# Design review: a nanobody against a nuclear transport factor 2 family protein

The target was a nuclear transport factor 2 family protein from Cyanophyceae.

Target sequence: MPLTQTVQAFFDAYTAHDIPAMLALCSPTATFRYVPLADTGTGSIHKAAARLWQLYVDSFPDFKTQVINLIEGKDSTVVCETLNSGTQAQDIGNIQNKGGTLSVPHLFIFEFNTQDLIEKIIAFWDNDTIYAQLEHTETHN

Starting nanobody, numbered sequentially along the chain: QVQLQESGGGLVQAGGSLRLSCAASGNTNGLFVMGWYRQAPGKEREFVAAINEDGITEYADSVKGRFTISRDNAKNTVYLQMNSLKPEDTAVYYCASLIVEYWGQGTQVTVSS

Here is the predicted structure of the unmutated complex.
């Protein structure tokens, strides 16, 4: 099966809010790196990323990921551009629920192991755009 | 929703040590990355240290080797062990959650010559 089909299935599961189906495409040792969150934005997919994905689908009940481009790279990699969207339905930290809508491009790099399971996910996005769309105003304490 | 409560600040002589604590309460499921920032009078708030729930850490260059961040996930508490303190470490230290953003009220650390 082409690795691009696995990436499409991953985002189809995300749009269906099916976190177990997303995890089934990942190796047990899979890791993630959320580049806007620096070195501490790394961790185990099955622990930290799964909880973050659940938080996003809970916070945006209409959350979806639209695959815009899929590009097969060298060394068992796939690059995927998505548009992630949804309407906020609960507070997310200091981002008060104002019913704001999110529509933010993301870029993902998927690395696969020799059994064609996802071994690493690297994500890029503009976090300031998320804050602006959800009308988050920074305040000084 | 989430409250962050810092403690452990105070006055210490140069070369001394302090341990800051930050206890989180409320709906803590989104507290993936926790950290410390500091702000000295007339300066911008600057990053000090961060730790994720897997124990991966990051430090500002100015504190590396002197400060150690740790966390107890069961207690939702983050610690900053500050050794070999210098007068330039004098600041208000803020505990923060970084992915799901929350801020504490800050605790004063003053290092005298």
């Amino acid at each position: 099966m082409p690795l691009t089909q696995t990436v499409q299935a991953f985002f189809d599961a995300y749009t269906a809010h099916d976190i177990p189906a997303m995890l089934a495409l990942c190796s047990p040792t899979a890791t993630f790196r959320y580049v806007p969150l620096a070195d501490t934005g790394t961790g185990s997919i099955h622990k930290a990323a799964a909880r973050l994905w659940q938080l996003y689908v809970d916070s945006f009940p209409d959350f979806k990921t639209q695959v815009i481009n899929l590009i097969e790279g060298k060394d068992s990699t796939v690059v995927c551009e998505t548009l992630n969207s949804g309407t906020q339905a609960q507070d997310i930290g200091n981002i008060q629920n104002k019913g704001g809508t999110l529509s933010v491009p993301h870029l993902f790099i998927f690395e696969f192991n020799t059994q064609d399971l996802i071994e690493k996910i690297i994500a890029f996005w503009d976090n300031d755009t998320i804050y602006a769309q959800l009308e988050h105003t920074e305040t000084h304490n | 929703q989430v409250q962050l409560q810092e403690s452990g600040g105070g006055l210490v002589q140069a070369g001394g040590s302090l341990r800051l604590s930050c206890a989180a309460s409320g709906n803590t499921n989104g507290l993936f990355v926790m950290g410390w920032y500091r702000q000295a009078p007339g300066k911008e708030r600057e990053f000090v240290a961060a730790i994720n729930e897997d124990g991966i850490t990051e430090y500002a260059d100015s504190v590396k080797g002197r400060f150690t961040i740790s966390r107890d996930n069961a207690k939702n508490t983050v610690y900053l062990q500050m050794n070999s303190l210098k007068p330039e470490d004098t600041a208000v230290y803020y505990c923060a959650s970084l992915i799901v953003e929350y801020w504490g009220q800050g605790t004063q650390v003053t290092v005298s010559s």

Every structure and binding outcome here came from prediction, not measurement.

## F32G

The binder's F32, in CDR1, rested against the target's own F32, along with A48 and L52. F32G was predicted to be unfavorable for binding, and the starting design remained the parent. The variant could not be placed reliably on the target. Glycine has no side chain, so the likely cost was leaving that hydrophobic patch uncovered.

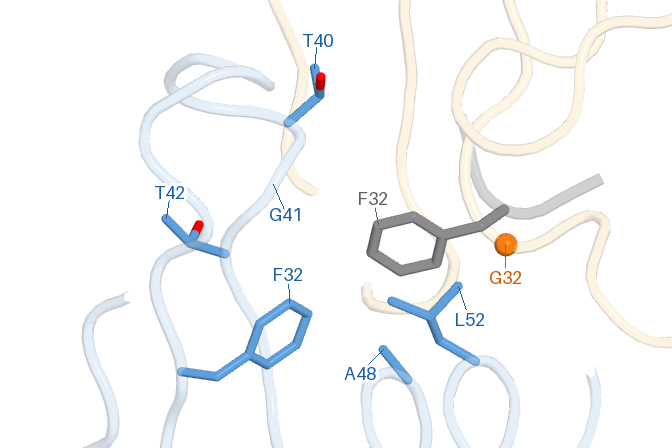
F32G, with the old side chain in gray, the new residue in orange, and target residues including F32, A48 and L52 in blue. Throughout, dashed lines are the polar contacts of just the one model drawn; the description keeps to bonds found in a majority of the models.

## N52R

N52, in CDR2, hydrogen-bonded to the backbone of target T40 and T42 and lay against T40. Placed in the parent, N52R shifted predicted binding unfavorably and was dropped. No dependable binding geometry emerged. Arginine was probably too long to reproduce the close backbone bonds of a compact amide.

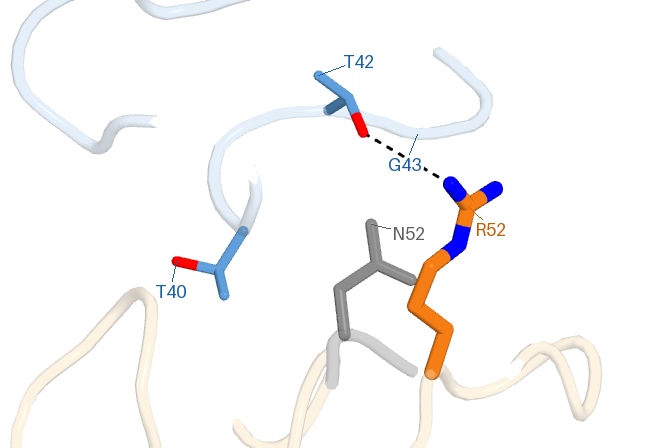
N52R beside target T40, T42 and G43.

## V100A

V100, in CDR3, made hydrophobic contact with I92 in a target loop. Once the binder acquired V100A, the modelled complex was less stable, so valine stayed. The variant's position on the target was uncertain, but alanine plausibly lacked the reach to meet I92.

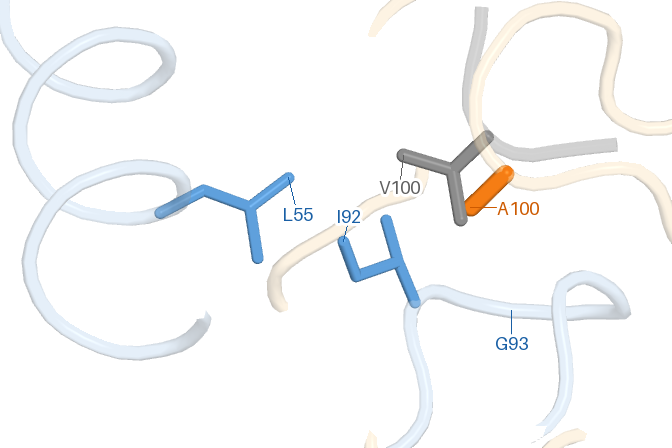
V100A with target L55, I92 and G93.

## Y102R

Y102, in CDR3, lay against target G93 and hydrogen-bonded to its backbone. What Y102R produced was weaker predicted binding, and it was not kept. The model gave no trustworthy arrangement from which to read new contacts. A long, positively charged side chain may have been poorly accommodated beside this loop.

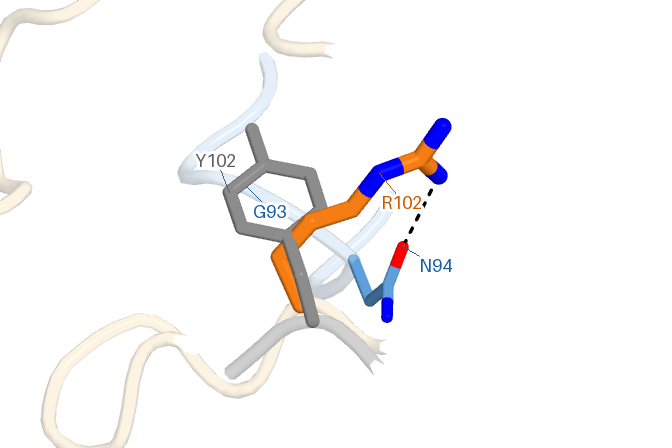
Y102R near target G93 and N94.

## I56P

I56, in CDR2, only grazed target D39, T40 and T42. I56P was computed to be neutral for binding, leaving the parent unchanged. Proline still brushed T40 and T42, while binder V100 picked up contact with target L55. The isoleucine apparently contributed little that proline could not replace.

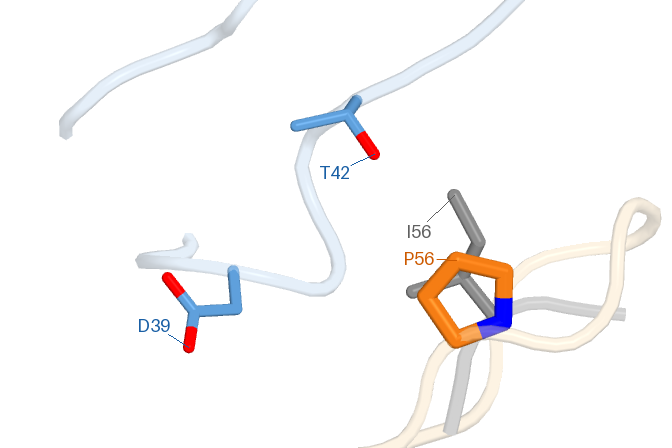
I56P with target D39 and T42.

## Y102T

This variant returned to CDR3's Y102, with its packing and hydrogen bond to target G93. Introduced into the parent, Y102T left predicted binding about where it was and was not adopted. Threonine leaned on target N94 instead. The aromatic ring thus seemed dispensable, suggesting that arginine's penalty came from its own length or charge.

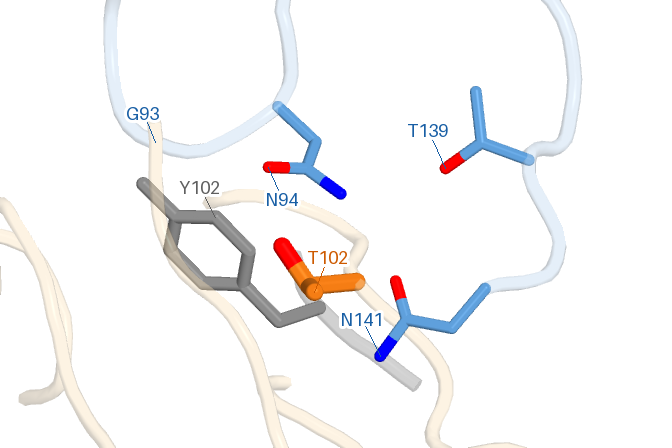
Y102T with target G93, N94, T139 and N141.

## G30E

G30, in CDR1, had no consistent contact with the target. With G30E, the complex was predicted to be more stable, and this variant became the parent. Glutamate lay against target L55, and neighboring binder L31 gained a backbone hydrogen bond to target R51. No salt bridge appeared, so the benefit more likely came from added packing or a better-positioned loop than from charge pairing.

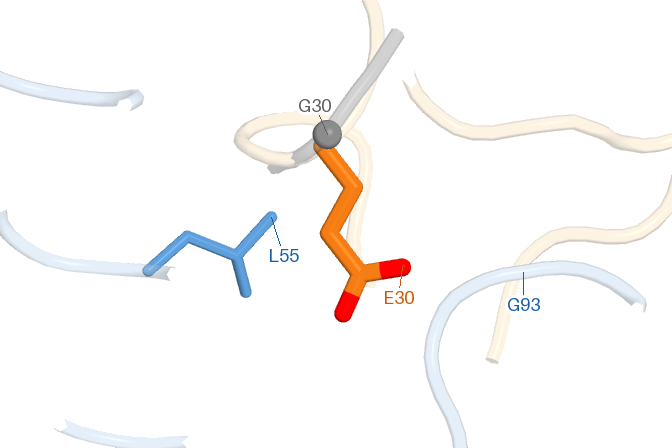
G30E with target L55 and G93.

## N29Q

N29, in CDR1, hydrogen-bonded through its backbone to target R51. N29Q produced essentially unaltered binding in the prediction, so the G30E parent stood. Glutamine preserved the bond, and binder E101 added a hydrogen bond to target N94 without evident benefit. Lengthening the side chain probably mattered little because the main chain made the contact.

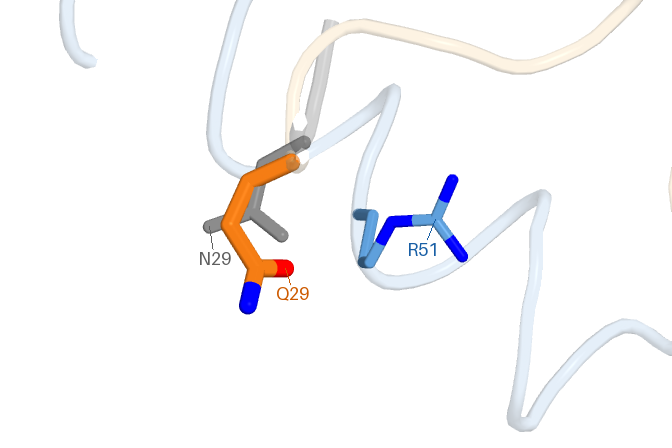
N29Q beside target R51.

## N29W

N29W put a bulky aromatic ring on the same CDR1 residue, whose backbone bonded to target R51. The mutation was predicted to be neutral for binding, and asparagine was retained. Tryptophan kept the bond but found no additional packing, supporting the view that this side chain did little at the interface.

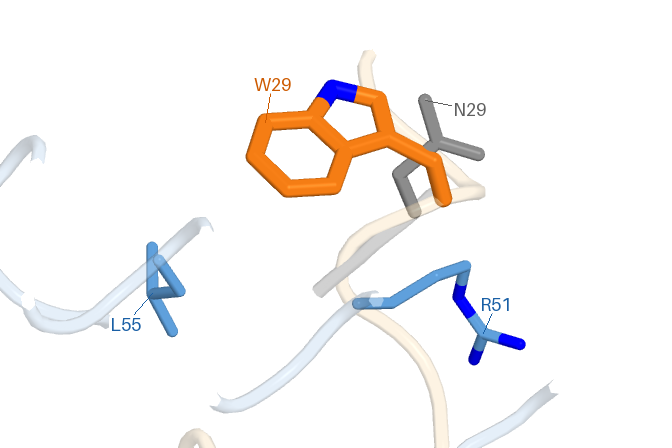
N29W with target R51 and L55.

## V33I

V33, in CDR1, sat against target T40. When placed in the parent, V33I left computed binding much as it was and was not carried forward. Isoleucine touched the same threonine, and binder D54 gained a hydrogen bond to the backbone of target S44. The extra carbon apparently found little further surface to bury.

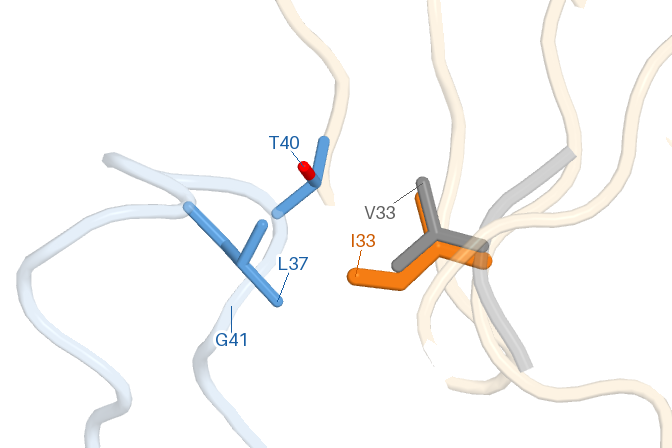
V33I with target L37, T40 and G41.

## I51V

I51, in CDR2, made only glancing contact with target T40. After the binder acquired I51V, the modelled complex was about as stable as before, and the parent was kept. Valine was equally marginal to the interface, which probably explained why this conservative trim had so little effect.

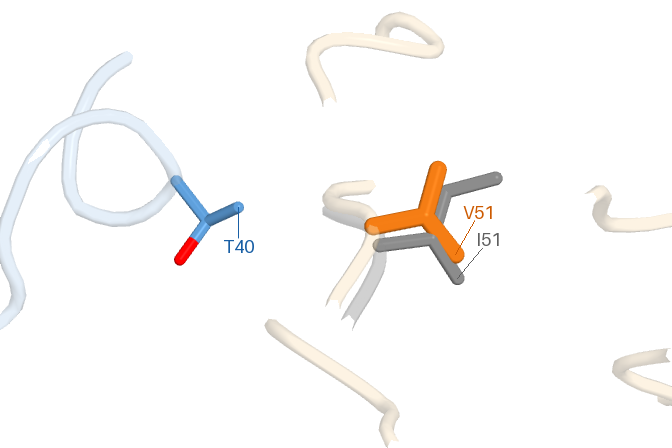
I51V near target T40.

## E101R

E101, in CDR3, shared a backbone-to-backbone hydrogen bond with target N94 and sat near the like charge of target E138. What E101R produced was no appreciable change in predicted binding, and it was set aside. Arginine retained the backbone bond and added packing against N94. Reversing the charge removed the acidic pairing without a gain, suggesting that repulsion from E138 was not a major limitation.

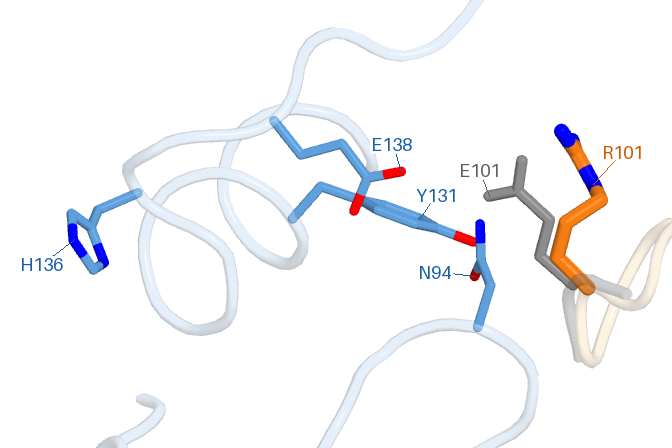
E101R with target N94, Y131, H136 and E138.

## I99F

I99, in CDR3, nestled against target L37 and L52. I99F was predicted to be favorable for binding and joined G30E in the parent. Phenylalanine kept both leucine contacts and also reached target Y34, Y56 and W125. Binder F32 gained packing against target F32, L37 and G41 while losing it against R51.

The ring probably filled an aromatic-lined pocket that isoleucine had only partly occupied. Such a pocket suits phenylalanine, which offers a broad nonpolar surface and no polar side-chain group needing a partner when buried.

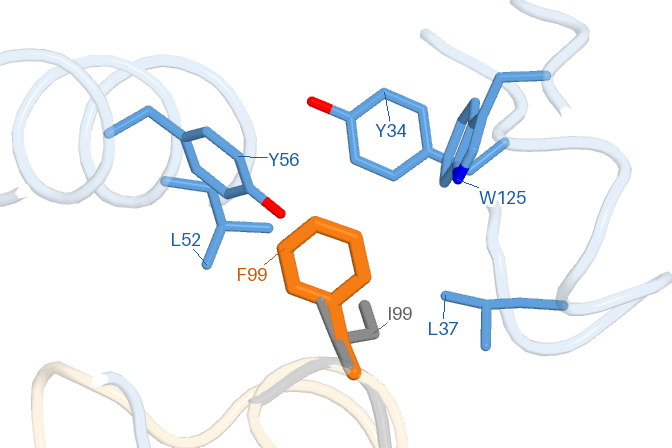
I99F among target Y34, L37, L52, Y56 and W125.

## E101P

In the new parent, CDR3's E101 hydrogen-bonded to target Y131 and H136, still paired with the backbone of N94, and remained near E138. Added to this parent, E101P shifted predicted binding favorably and was carried forward.

Proline gave up the side-chain hydrogen bonds but kept the backbone bond and settled against target I95. Binder framework residue W103 gained a backbone hydrogen bond to target N94. Binder E58 lost its packing and hydrogen bond with target D39, along with their like-charge proximity. Since arginine had also removed the negative charge at 101 without helping, albeit in an earlier parent, the gain more plausibly came from proline's nonpolar packing or its restraint of the backbone.

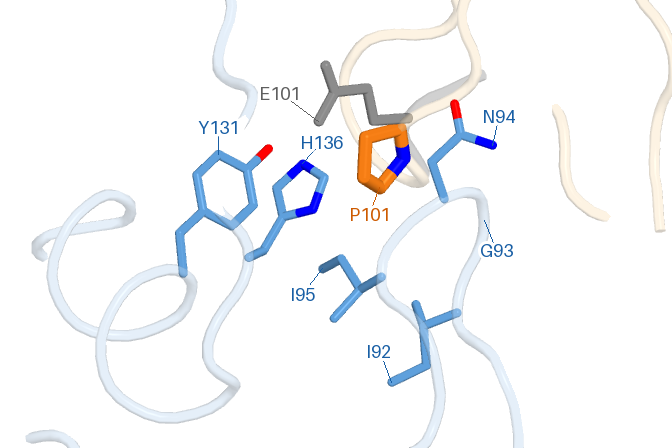
E101P with target residues including N94, I95, Y131 and H136.

## V100I

CDR3's V100 still rested on target I92. With V100I, the complex was expected to be about as stable as before, so the parent kept valine. Isoleucine maintained the I92 contact. Elsewhere, binder E30 regained a lapsed contact with target L55, binder E58 approached the like-charged target D39, and binder F99 lost touch with target Y56. Together with the alanine result, this suggested that valine already supplied enough bulk.

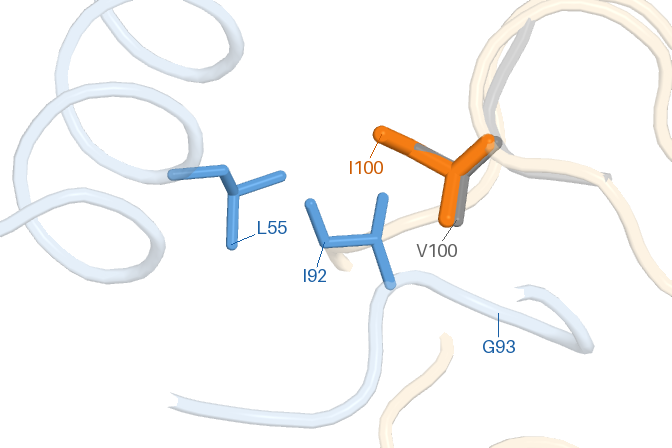
V100I with target L55, I92 and G93.

## L31Y

L31, in CDR1, engaged target R51 through a backbone hydrogen bond. L31Y produced far weaker predicted binding and was discarded. Tyrosine made no sustained contact with the target. The binder also lost N29's backbone bond to target R51, F32's packing against target L37, and P101's backbone bond to target N94. New contacts from binder E30 to target L55 and binder E58 to target A38 did not compensate, and E58 again neared the target's acidic D39.

Losses in both CDR1 and CDR3 suggested that leucine supported the shape of the binding loops in a way the larger tyrosine could not, although the interface contacts alone did not establish this.

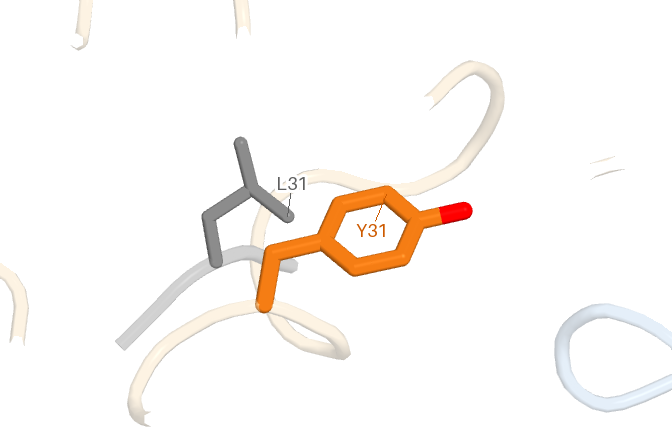
L31Y, with no target residue near enough to be drawn.

## G30E+I99F+E101P

The best design carried G30E+I99F+E101P. It was predicted to bind far better than the starting nanobody, and its interface was modelled with confidence.

Final sequence: QVQLQESGGGLVQAGGSLRLSCAASGNTNELFVMGWYRQAPGKEREFVAAINEDGITEYADSVKGRFTISRDNAKNTVYLQMNSLKPEDTAVYYCASLFVPYWGQGTQVTVSS

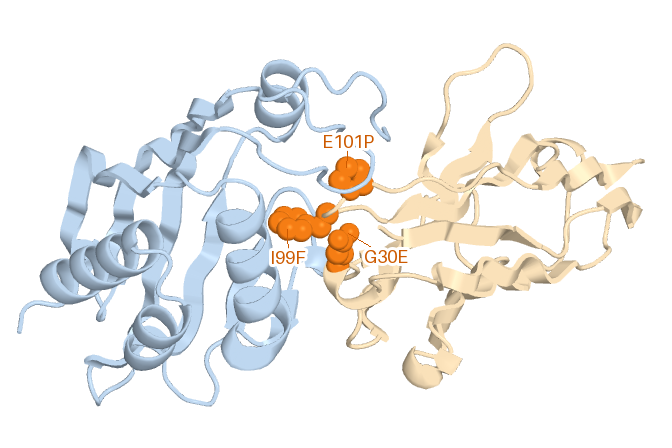
The whole final complex, with the target in pale blue, the binder in pale orange and the mutated side chains as orange spheres.

The predictions favored a hydrophobic center built on phenylalanines at binder positions 32 and 99. Both met target L37 and L52, and F99 extended to target Y34, Y56 and W125. Along the target's I92 to I95 loop, they favored valine or isoleucine at binder position 100 and proline at 101, with the backbones of P101 and W103 bonding to target N94.

Around that center, the preferred design kept a compact amide at binder N52 for the backbone of target T40 and T42. It held target R51 through the backbones of binder N29 and L31 and a salt bridge from binder E53, which was never varied. Glutamate was favored over glycine at binder position 30, although its contact with target L55 came and went.

The substitutions tried at binder positions 29, 33, 51 and 56, and threonine at 102, were tolerated without predicted gain. The predictions argued against stripping the side chain from 32, shrinking 100, placing arginine at 52 or 102 and, most strongly, replacing leucine with tyrosine at 31.